Designing a nanobody against a Streptomyces thioesterase family protein

How does a protein loop grip a β-strand? A strand offers backbone hydrogen bonds in a fixed rhythm, while its side chains point alternately to opposite faces. A partner has to match that rhythm and suit the chemistry on both sides. Here the target is a thioesterase family protein from Streptomyces, possibly a single domain of it, and the binder is a 120-residue nanobody.

Target sequence: MNLQVLSRVSSVVTKVFFRSYKVGLSEADFNGHLRSTRYLDYSADVRYAHLVEAGWTLRRITEAGVAPVSTVDELRYLREVNVDETITAAYRLTGASEDGARWQVSVDMTNSDNAVVATVMTTGAWIGLRSRRITAPPTDLAAAVNDLRSDDFVVLENANRPRPPSP

Starting nanobody: QVQLQESGGGSVQAGGSLRLSCVASGSTSRISFTDWYRQAPGKQRELVAGISSDGRTNYGDFVKGRFTISRDNAKNTVYLQMDSLKPEDTAVYYCAAIVLESPTYMYLYWGHGTQVTVSS

The predicted pose of the binder on its target:
Amino acid sequence: MNLQVLSRVSSVVTKVFFRSYKVGLSEADFNGHLRSTRYLDYSADVRYAHLVEAGWTLRRITEAGVAPVSTVDELRYLREVNVDETITAAYRLTGASEDGARWQVSVDMTNSDNAVVATVMTTGAWIGLRSRRITAPPTDLAAAVNDLRSDDFVVLENANRPRPPSP
Amino acid sequence: QVQLQESGGGSVQAGGSLRLSCVASGSTSRISFTDWYRQAPGKQRELVAGISSDGRTNYGDFVKGRFTISRDNAKNTVYLQMDSLKPEDTAVYYCAAIVLESPTYMYLYWGHGTQVTVSS
């Protein structure tokens, strides 16, 4: 959604799925700060938790013959996080192909004061477990994920869509 | 369910001040946080400041004490006092309200934005 669309609407509503995680001692580095890899774990967990809440357990996804694969994770550290702090991970869909097979997501992590401590942007795709090719997920799974579209959502190219000519 | 209207934007010289207002209407008692975001052309939207329903505040690092967020509950209005403005503060400023619907879902309601332009 671009700024011109936003300026025509007095209110735009974005639905966001979130989970909270308390930082334990086992998750900290020597200085008592949350280890960098734990941000990626929270990012993946909140995305899976959303699927489960929408009725898509790991078993059901596997029985549907698909799996999600991440290809790029971009993690930005904005503030330190200490042991015993609680992080809220807020998950949004920032891009998808029309069939939902390709996806981009953002997880913003905030502390109890609602200050952003980290962001994770992830690009990936659904693949067929047998075909090992990019494959659209079940329609109702795609619909559940599309319910979380961000206000800056972009449509991604499908795997089979012709590429535009070079300038 | 929640509608937001920003006001107070405009043009000002570097070093000047502006006060933005965000008036909320509708189901305002359910608002957990009210935030100000900004977006300059070609850049991602970034959090400027936020205030919780119980009055806790937070600020983006670039603010460095120059901006102050506050709330008037009687008027359902959140203010952003912007002092010591710099040309890099030029952006469209958006008000957002966060409503917690359940332990796992929240809704962000957005205003239409107000332009702030800071000339050198």
């Amino acid at each position: 959604m671009n700024l011109q669309v936003l300026s025509r609407v007095s209110s735009v509503v974005t639905k966001v799925f979130f989970r909270s995680y308390k930082v334990g001692l086992s998750e900290a580095d020597f200085n008592g700060h949350l280890r960098s890899t734990r941000y990626l774990d929270y990012s993946a967990d909140v995305r899976y938790a959303h699927l489960v809440e929408a009725g898509w357990t790991l078993r059901r996804i596997t029985e549907a013959g698909v799996a999600p694969v991440s290809t790029v994770d971009e993690l930005r550290y904005l503030r330190e996080v200490n042991v015993d702090e609680t992080i809220t991970a807020a998950y949004r869909l920032t891009g998808a192909s029309e069939d939902g097979a390709r996806w981009q997501v953002s997880v913003d992590m905030t502390n109890s004061d609602n200050a952003v401590v980290a962001t994770v942007m992830t690009t990936g795709a659904w693949i067929g477990l047998r075909s090992r090719r990019i494959t659209a997920p079940p329609t109702d799974l795609a619909a559940a994920v599309n319910d979380l579209r961000s206000d800056d959502f972009v449509v991604l190219e499908n795997a089979n869509r012709p590429r535009p000519p070079s300038p | 369910q929640v509608q937001l209207q920003e006001s107070g934007g405009g043009s000002v010289q570097a070093g000047g001040s502006l006060r933005l207002s965000c008036v909320a209407s509708g189901s305002t008692s359910r608002i957990s946080f009210t935030d100000w975001y900004r977006q300059a052309p070609g850049k991602q939207r970034e959090l400027v400041a936020g205030i919780s329903s119980d009055g806790r505040t937070n600020y983006g690092d670039f603010v460095k004490g120059r901006f102050t967020i506050s709330r008037d509950n009687a008027k359902n209005t959140v203010y952003l006092q912007m002092d010591s403005l710099k040309p890099e503060d030029t952006a469209v400023y958006y008000c957002a309200a966060i409503v917690l619907e359940s332990p796992t879902y929240m809704y962000l309601y957005w205003g239409h934005g107000t332009q702030v332009t800071v000339s050198s």

Residues are numbered sequentially along each chain, not by an antibody scheme. All structures are computed, and every change in binding reflects how a predictive model rates that variant's interface, with nothing measured.

At the start, the nanobody's third binding loop, CDR3, runs alongside the target strand from Val12 to Phe18. Binder Thr104, Met106, Leu108 and framework Trp110 pair their backbones with target Phe18, Val16, Thr14 and Val12, respectively. Farther out, binder Arg45 and Asp61 form salt bridges with target Asp151 and Arg79. Each trial modifies the best design so far, called the parent.

1. Q: What happens when we change methionine 106 to tryptophan in CDR3?

A: The swap is strongly disfavored by the calculation, and the parent stays. Binder Met106 hydrogen-bonds through its backbone to target Val16 and rests its side chain against Val16 and Phe18. With tryptophan, the model cannot place the nanobody reliably. A hydrophobic replacement seems reasonable here, but the rigid double ring may be too bulky to fit while the backbones stay paired.

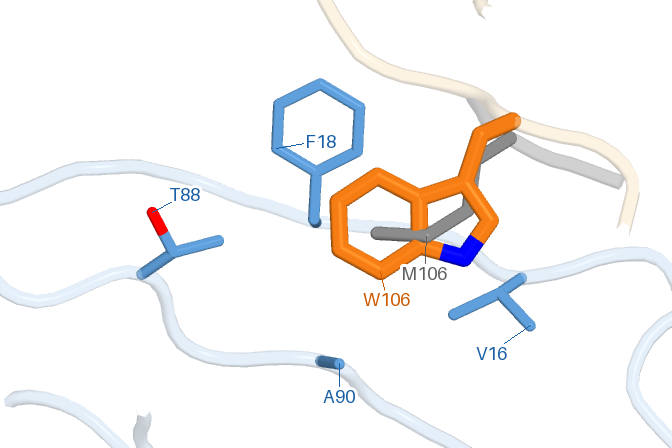
Methionine 106 to tryptophan near target Val16, Phe18, Thr88 and Ala90, with the old side chain gray, the new one orange and target residues blue. Dashes in these pictures mark polar contacts in a single prediction; the text goes by what most predictions agree on, which may be fewer bonds.

2. Q: Suppose we change tyrosine 59 to valine in CDR2, with serine 102 to aspartate and tyrosine 105 to leucine in CDR3?

A: By the model, this variant is far less likely to bind, so it is dropped. In the parent, binder Tyr59 makes a backbone hydrogen bond to target Arg79, Ser102 grazes Phe18, and Tyr105 lies against Lys15 and Phe17. No dependable arrangement emerges after the swaps. Losing an aromatic face or bringing a charge near Phe18 could each be costly, but the trial cannot separate the causes.

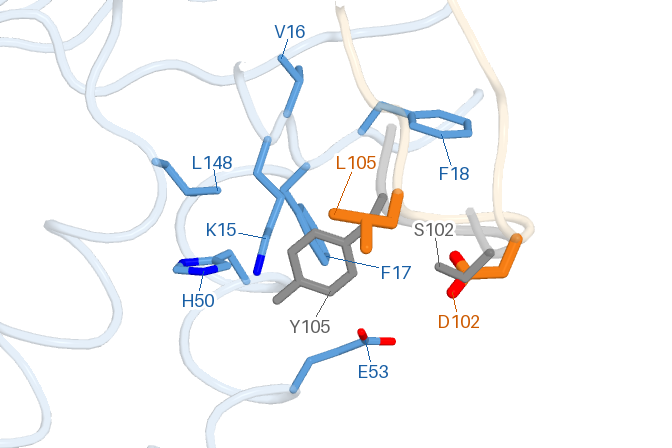
Tyrosine 105 to leucine and serine 102 to aspartate, with target residues including Lys15, Phe17 and Phe18.

3. Q: How about threonine 57 to isoleucine, in CDR2?

A: It is predicted to be tolerated, with no real gain, and threonine is kept. Neither side chain has a lasting contact with the target, so the added hydrophobic surface presumably has nothing to bury itself against.

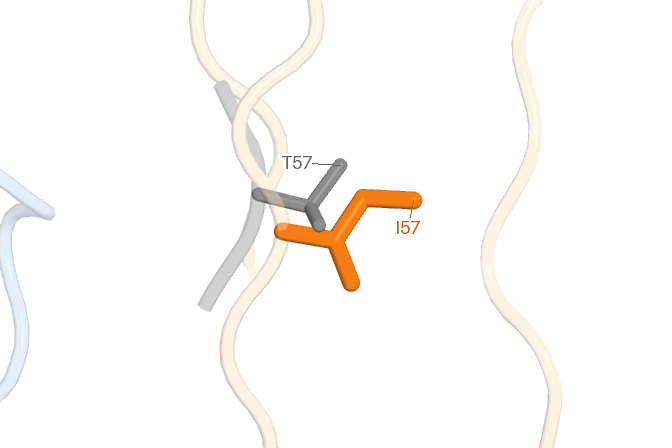
Threonine 57 to isoleucine, with no target residue near enough to be drawn.

4. Q: What does tyrosine 109 to phenylalanine do in CDR3?

A: The calculation is indifferent, and the parent stands. Either ring sits against target Val13, which suggests that the hydroxyl contributes little to this nonpolar contact. Binder Trp110 also picks up a hydrogen bond to target Thr14, without a noticeable benefit.

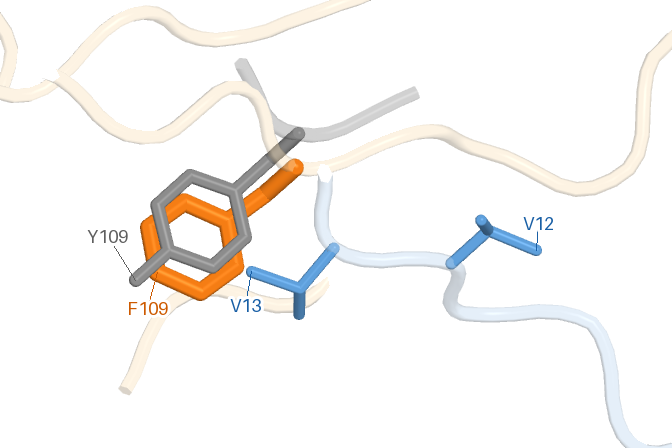
Tyrosine 109 to phenylalanine beside target Val12 and Val13.

5. Q: And tyrosine 107 to aspartate, in the same loop?

A: This swap is predicted to be severely damaging and is discarded. Binder Tyr107 covers target Val13 and Lys15, whereas the aspartate variant has no trustworthy docked structure. An acid beside a lysine looks attractive, but much of a lysine side chain is hydrocarbon. A short, charged group probably cannot cover that stalk or the valine, and it is costly to strip of water.

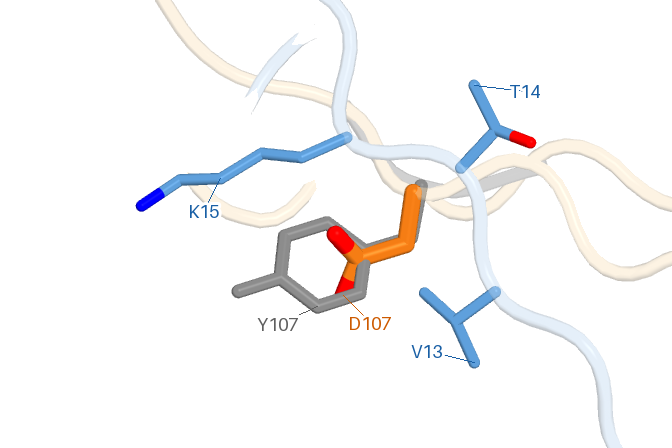
Tyrosine 107 to aspartate next to target Val13, Thr14 and Lys15.

6. Q: What if CDR3 takes threonine 104 to serine, methionine 106 to proline and leucine 108 to glycine together?

A: The calculation heavily disfavors the combination, and we keep the parent. These binder positions pair with the backbone of target Phe18, Val16 and Thr14, and Thr104 also contacts Phe17 and hydrogen-bonds to Glu53. The model finds no convincing way to dock the variant. Proline lacks the amide hydrogen used in strand pairing, and glycine loosens a strand, so both are suspects, though neither is isolated here.

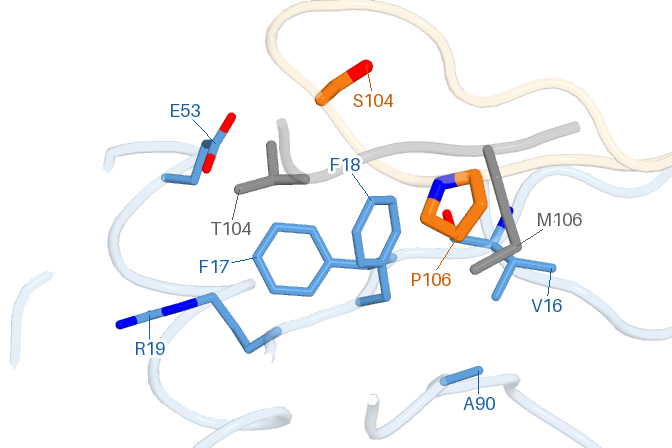
Methionine 106 to proline and threonine 104 to serine, laid onto the parent's pose, with target residues including Val16, Phe17, Phe18 and Glu53.

7. Q: Where do we land with serine 29 to arginine in CDR1, plus threonine 104 to tyrosine and methionine 106 to tyrosine?

A: The variant is about as likely to bind as the parent, by the model, and is not adopted. Binder position 29 stays clear of the target. Tyr104 keeps its backbone bond to target Phe18 and its packing on Phe17 and Glu53, and it reaches Arg19, but the hydrogen bond to Glu53 disappears. Tyr106 retains methionine's contacts and adds target Ala90, while binder His112 gains a hydrogen bond to the backbone of target Arg8. Gains and losses may be cancelling.

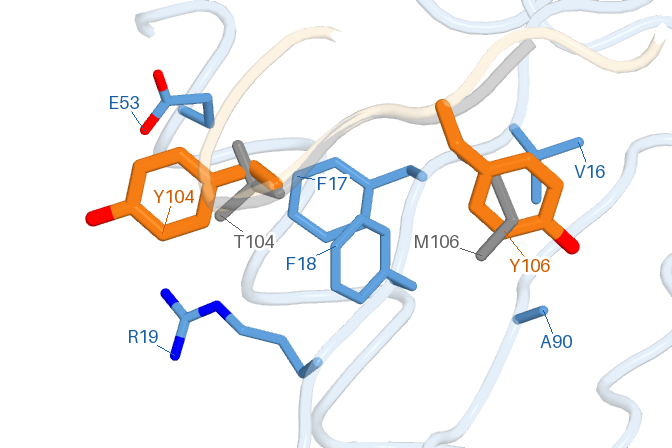
Threonine 104 to tyrosine and methionine 106 to tyrosine among target Val16, Phe17, Phe18, Arg19, Glu53 and Ala90.

8. Q: How does leucine 100 to tyrosine fare in CDR3?

A: The calculation favors it, and this variant becomes the parent. Both residues lean on target Phe18, so no new partner explains the gain. One plausible reading is that a flat aromatic ring meets the phenylalanine better than a branched aliphatic chain does.

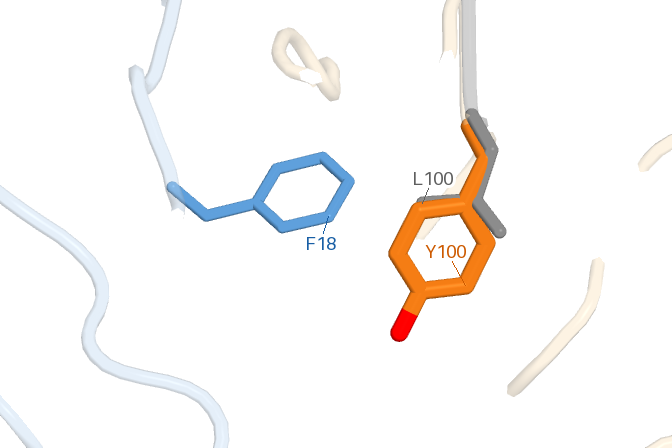
Leucine 100 to tyrosine beside target Phe18.

9. Q: What follows from leucine 108 to glycine on its own?

A: Predicted binding suffers badly, so leucine remains. In this parent, binder Leu108 pairs with the backbone of target Thr14 and touches Val16. With glycine, the model no longer settles on a binding mode. Glycine can still make backbone hydrogen bonds, so the likely costs are lost packing and a floppier strand. This swap alone might account for trial 6, though that does not clear its companions.

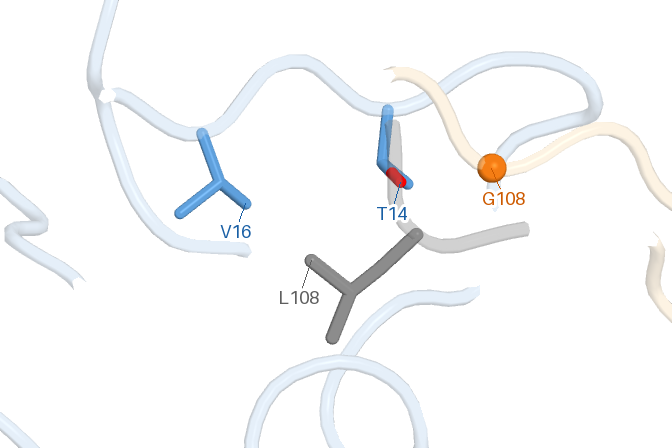
Leucine 108 to glycine near target Thr14 and Val16.

10. Q: What about methionine 106 to tyrosine, this time by itself?

A: The swap is predicted to be advantageous and is carried forward. Binder Tyr106 preserves the backbone bond to target Val16 and the packing on Val16 and Phe18, and it extends to Ala90, although binder Leu108 loses touch with Val16. A single ring seems to fill space that tryptophan overfills. The same swap is part of the neutral trial 7, where its companions or the different parent may mask the benefit.

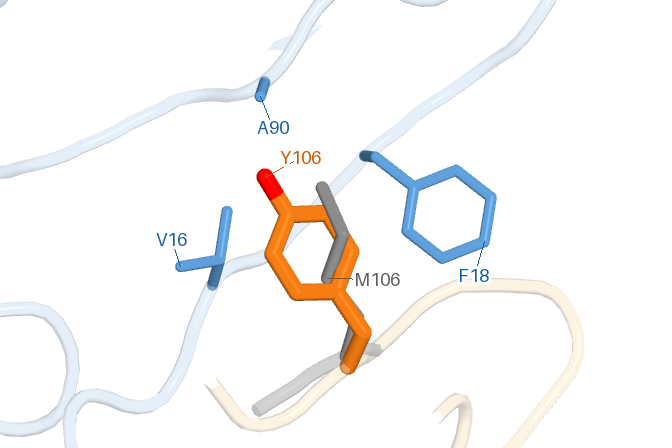
Methionine 106 to tyrosine with target Val16, Phe18 and Ala90.

11. Q: Suppose we combine phenylalanine 33 to arginine in CDR1, tyrosine 59 to phenylalanine and threonine 104 to serine?

A: By the model, the result is more likely to bind, and all three swaps enter the parent. Binder Ser104 keeps the backbone bond to target Phe18, the packing on Phe17 and the hydrogen bond to Glu53. It packs less on Glu53 but adds a hydrogen bond to Arg19. Binder Arg33 touches target Asn114 but gives up phenylalanine's contact with Asp113, and Phe59 only brushes target Arg79, losing the backbone bond. Elsewhere, binder His112 meets target Ser10, and binder Asn58 leaves target Ala115. The serine's extra bond is an appealing explanation, but no single swap can claim the credit.

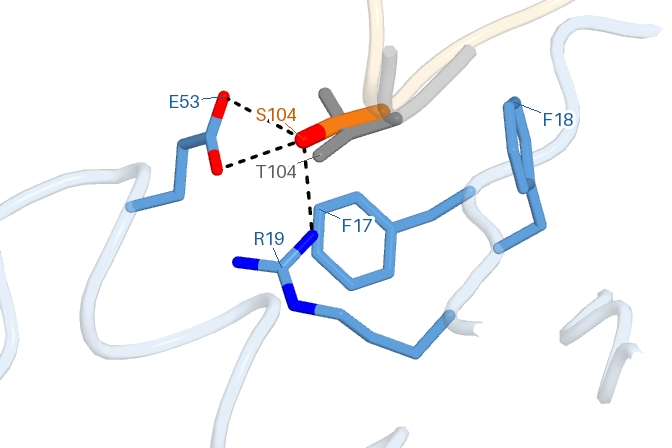
Threonine 104 to serine among target Phe17, Phe18, Arg19 and Glu53.

12. Q: What is the effect of phenylalanine 59 to glutamine?

A: The calculation sees little difference, so phenylalanine stays. Both side chains only skim target Arg79. That an aromatic and a polar residue do equally well suggests this binder position carries little of the interface.

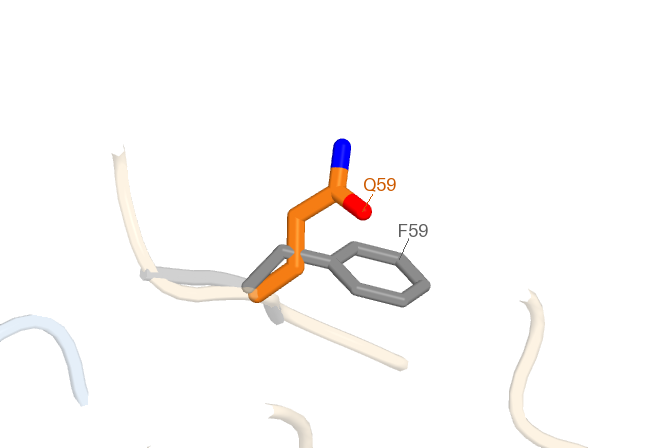
Phenylalanine 59 to glutamine, with no target residue within drawing range.

13. Q: What if we change tyrosine 107 to leucine?

A: Leucine is predicted to be tolerated but no better, and the parent is unchanged. It covers target Val13 and Lys15 just as tyrosine does. Set beside the aspartate of trial 5, this implies that the position needs nonpolar bulk, which need not be aromatic.

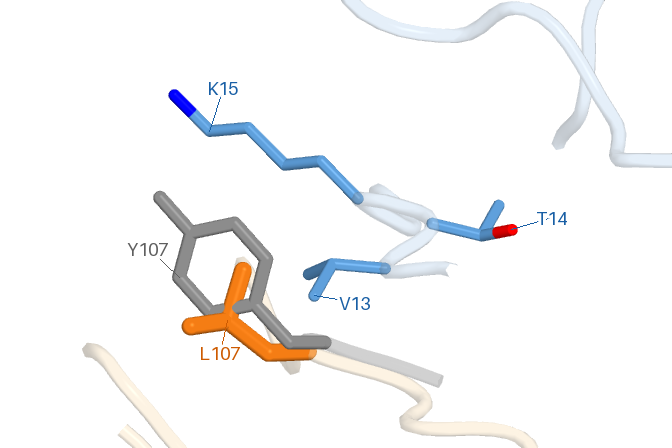
Tyrosine 107 to leucine alongside target Val13, Thr14 and Lys15.

14. Q: How does the model respond to tyrosine 105 to phenylalanine?

A: It rates the two about equally likely to bind, and tyrosine is retained. In this parent, binder Tyr105 nestles among target Lys15, Phe17, His50, Glu53 and Leu148. Phenylalanine keeps all of these except Glu53, so the ring appears to do most of the work.

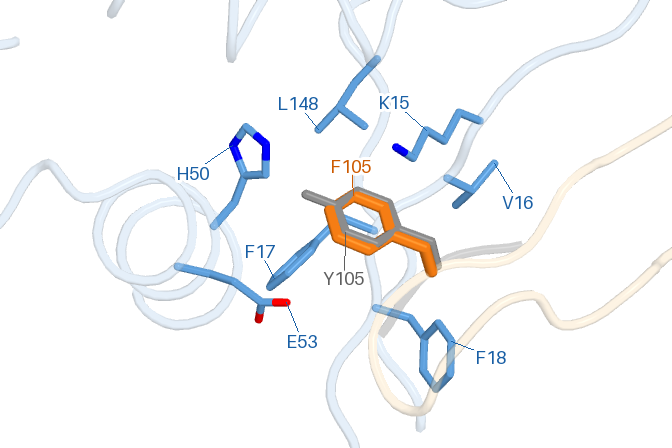
Tyrosine 105 to phenylalanine, with target residues including Lys15, Phe17, His50, Glu53 and Leu148.

15. Q: What comes of leucine 108 to isoleucine?

A: This swap is favored by the calculation and is kept. Binder Ile108 holds the backbone bond to target Thr14 and restores the contact with Val16 lost in trial 10. Binder Trp110 also gains a hydrogen bond to Thr14, although that bond brings no evident benefit in trial 4. Isoleucine branches close to the backbone and suits β-strands, so it may supply the packing and rigidity that glycine removes.

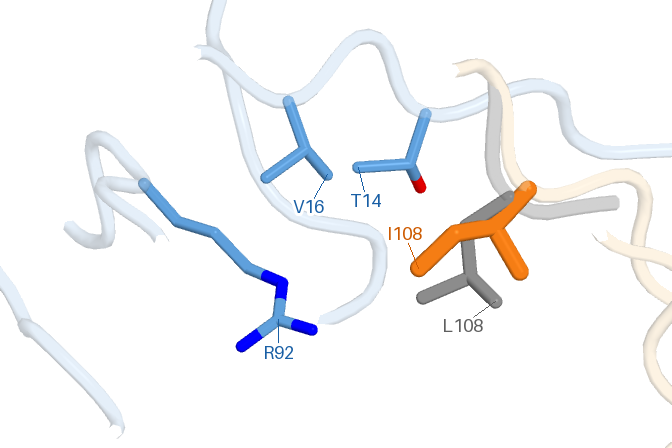
Leucine 108 to isoleucine near target Thr14, Val16 and Arg92.

The best design overall is the product of trial 15, carrying Arg33, Phe59, Tyr100, Ser104, Tyr106 and Ile108. The model places it confidently and predicts it is far more likely to bind than the starting nanobody.

Final nanobody: QVQLQESGGGSVQAGGSLRLSCVASGSTSRISRTDWYRQAPGKQRELVAGISSDGRTNFGDFVKGRFTISRDNAKNTVYLQMDSLKPEDTAVYYCAAIVYESPSYYYIYWGHGTQVTVSS

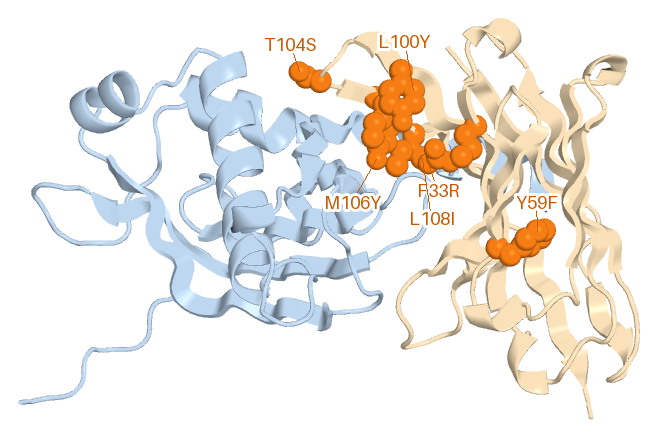
The whole final complex, with the target pale blue, the binder pale orange and side chains that differ from the start shown as orange spheres.

So what does this target want? The predictions favor a binder strand paired with target Val12 to Phe18 through positions 104, 106, 108 and 110. On one face, they favor tyrosines at 100 and 106 against target Phe18, with Tyr106 and a β-branched Ile108 covering Val16. Tyr106 does not keep its Ala90 contact in the final structure, so that contact may be incidental. On the other face, tyrosine or phenylalanine serves at 105 and 109, and tyrosine or leucine at 107. A serine at 104 can hydrogen-bond to target Arg19 and Glu53, though its own contribution is untested.

The salt bridges from binder Arg45 and Asp61 persist but are never probed, while the single swaps at 57 and 59 change little. The predictions argue against tryptophan at 106, aspartate at 107 and glycine at 108, and chemistry counsels against proline wherever the strand must donate a backbone hydrogen bond.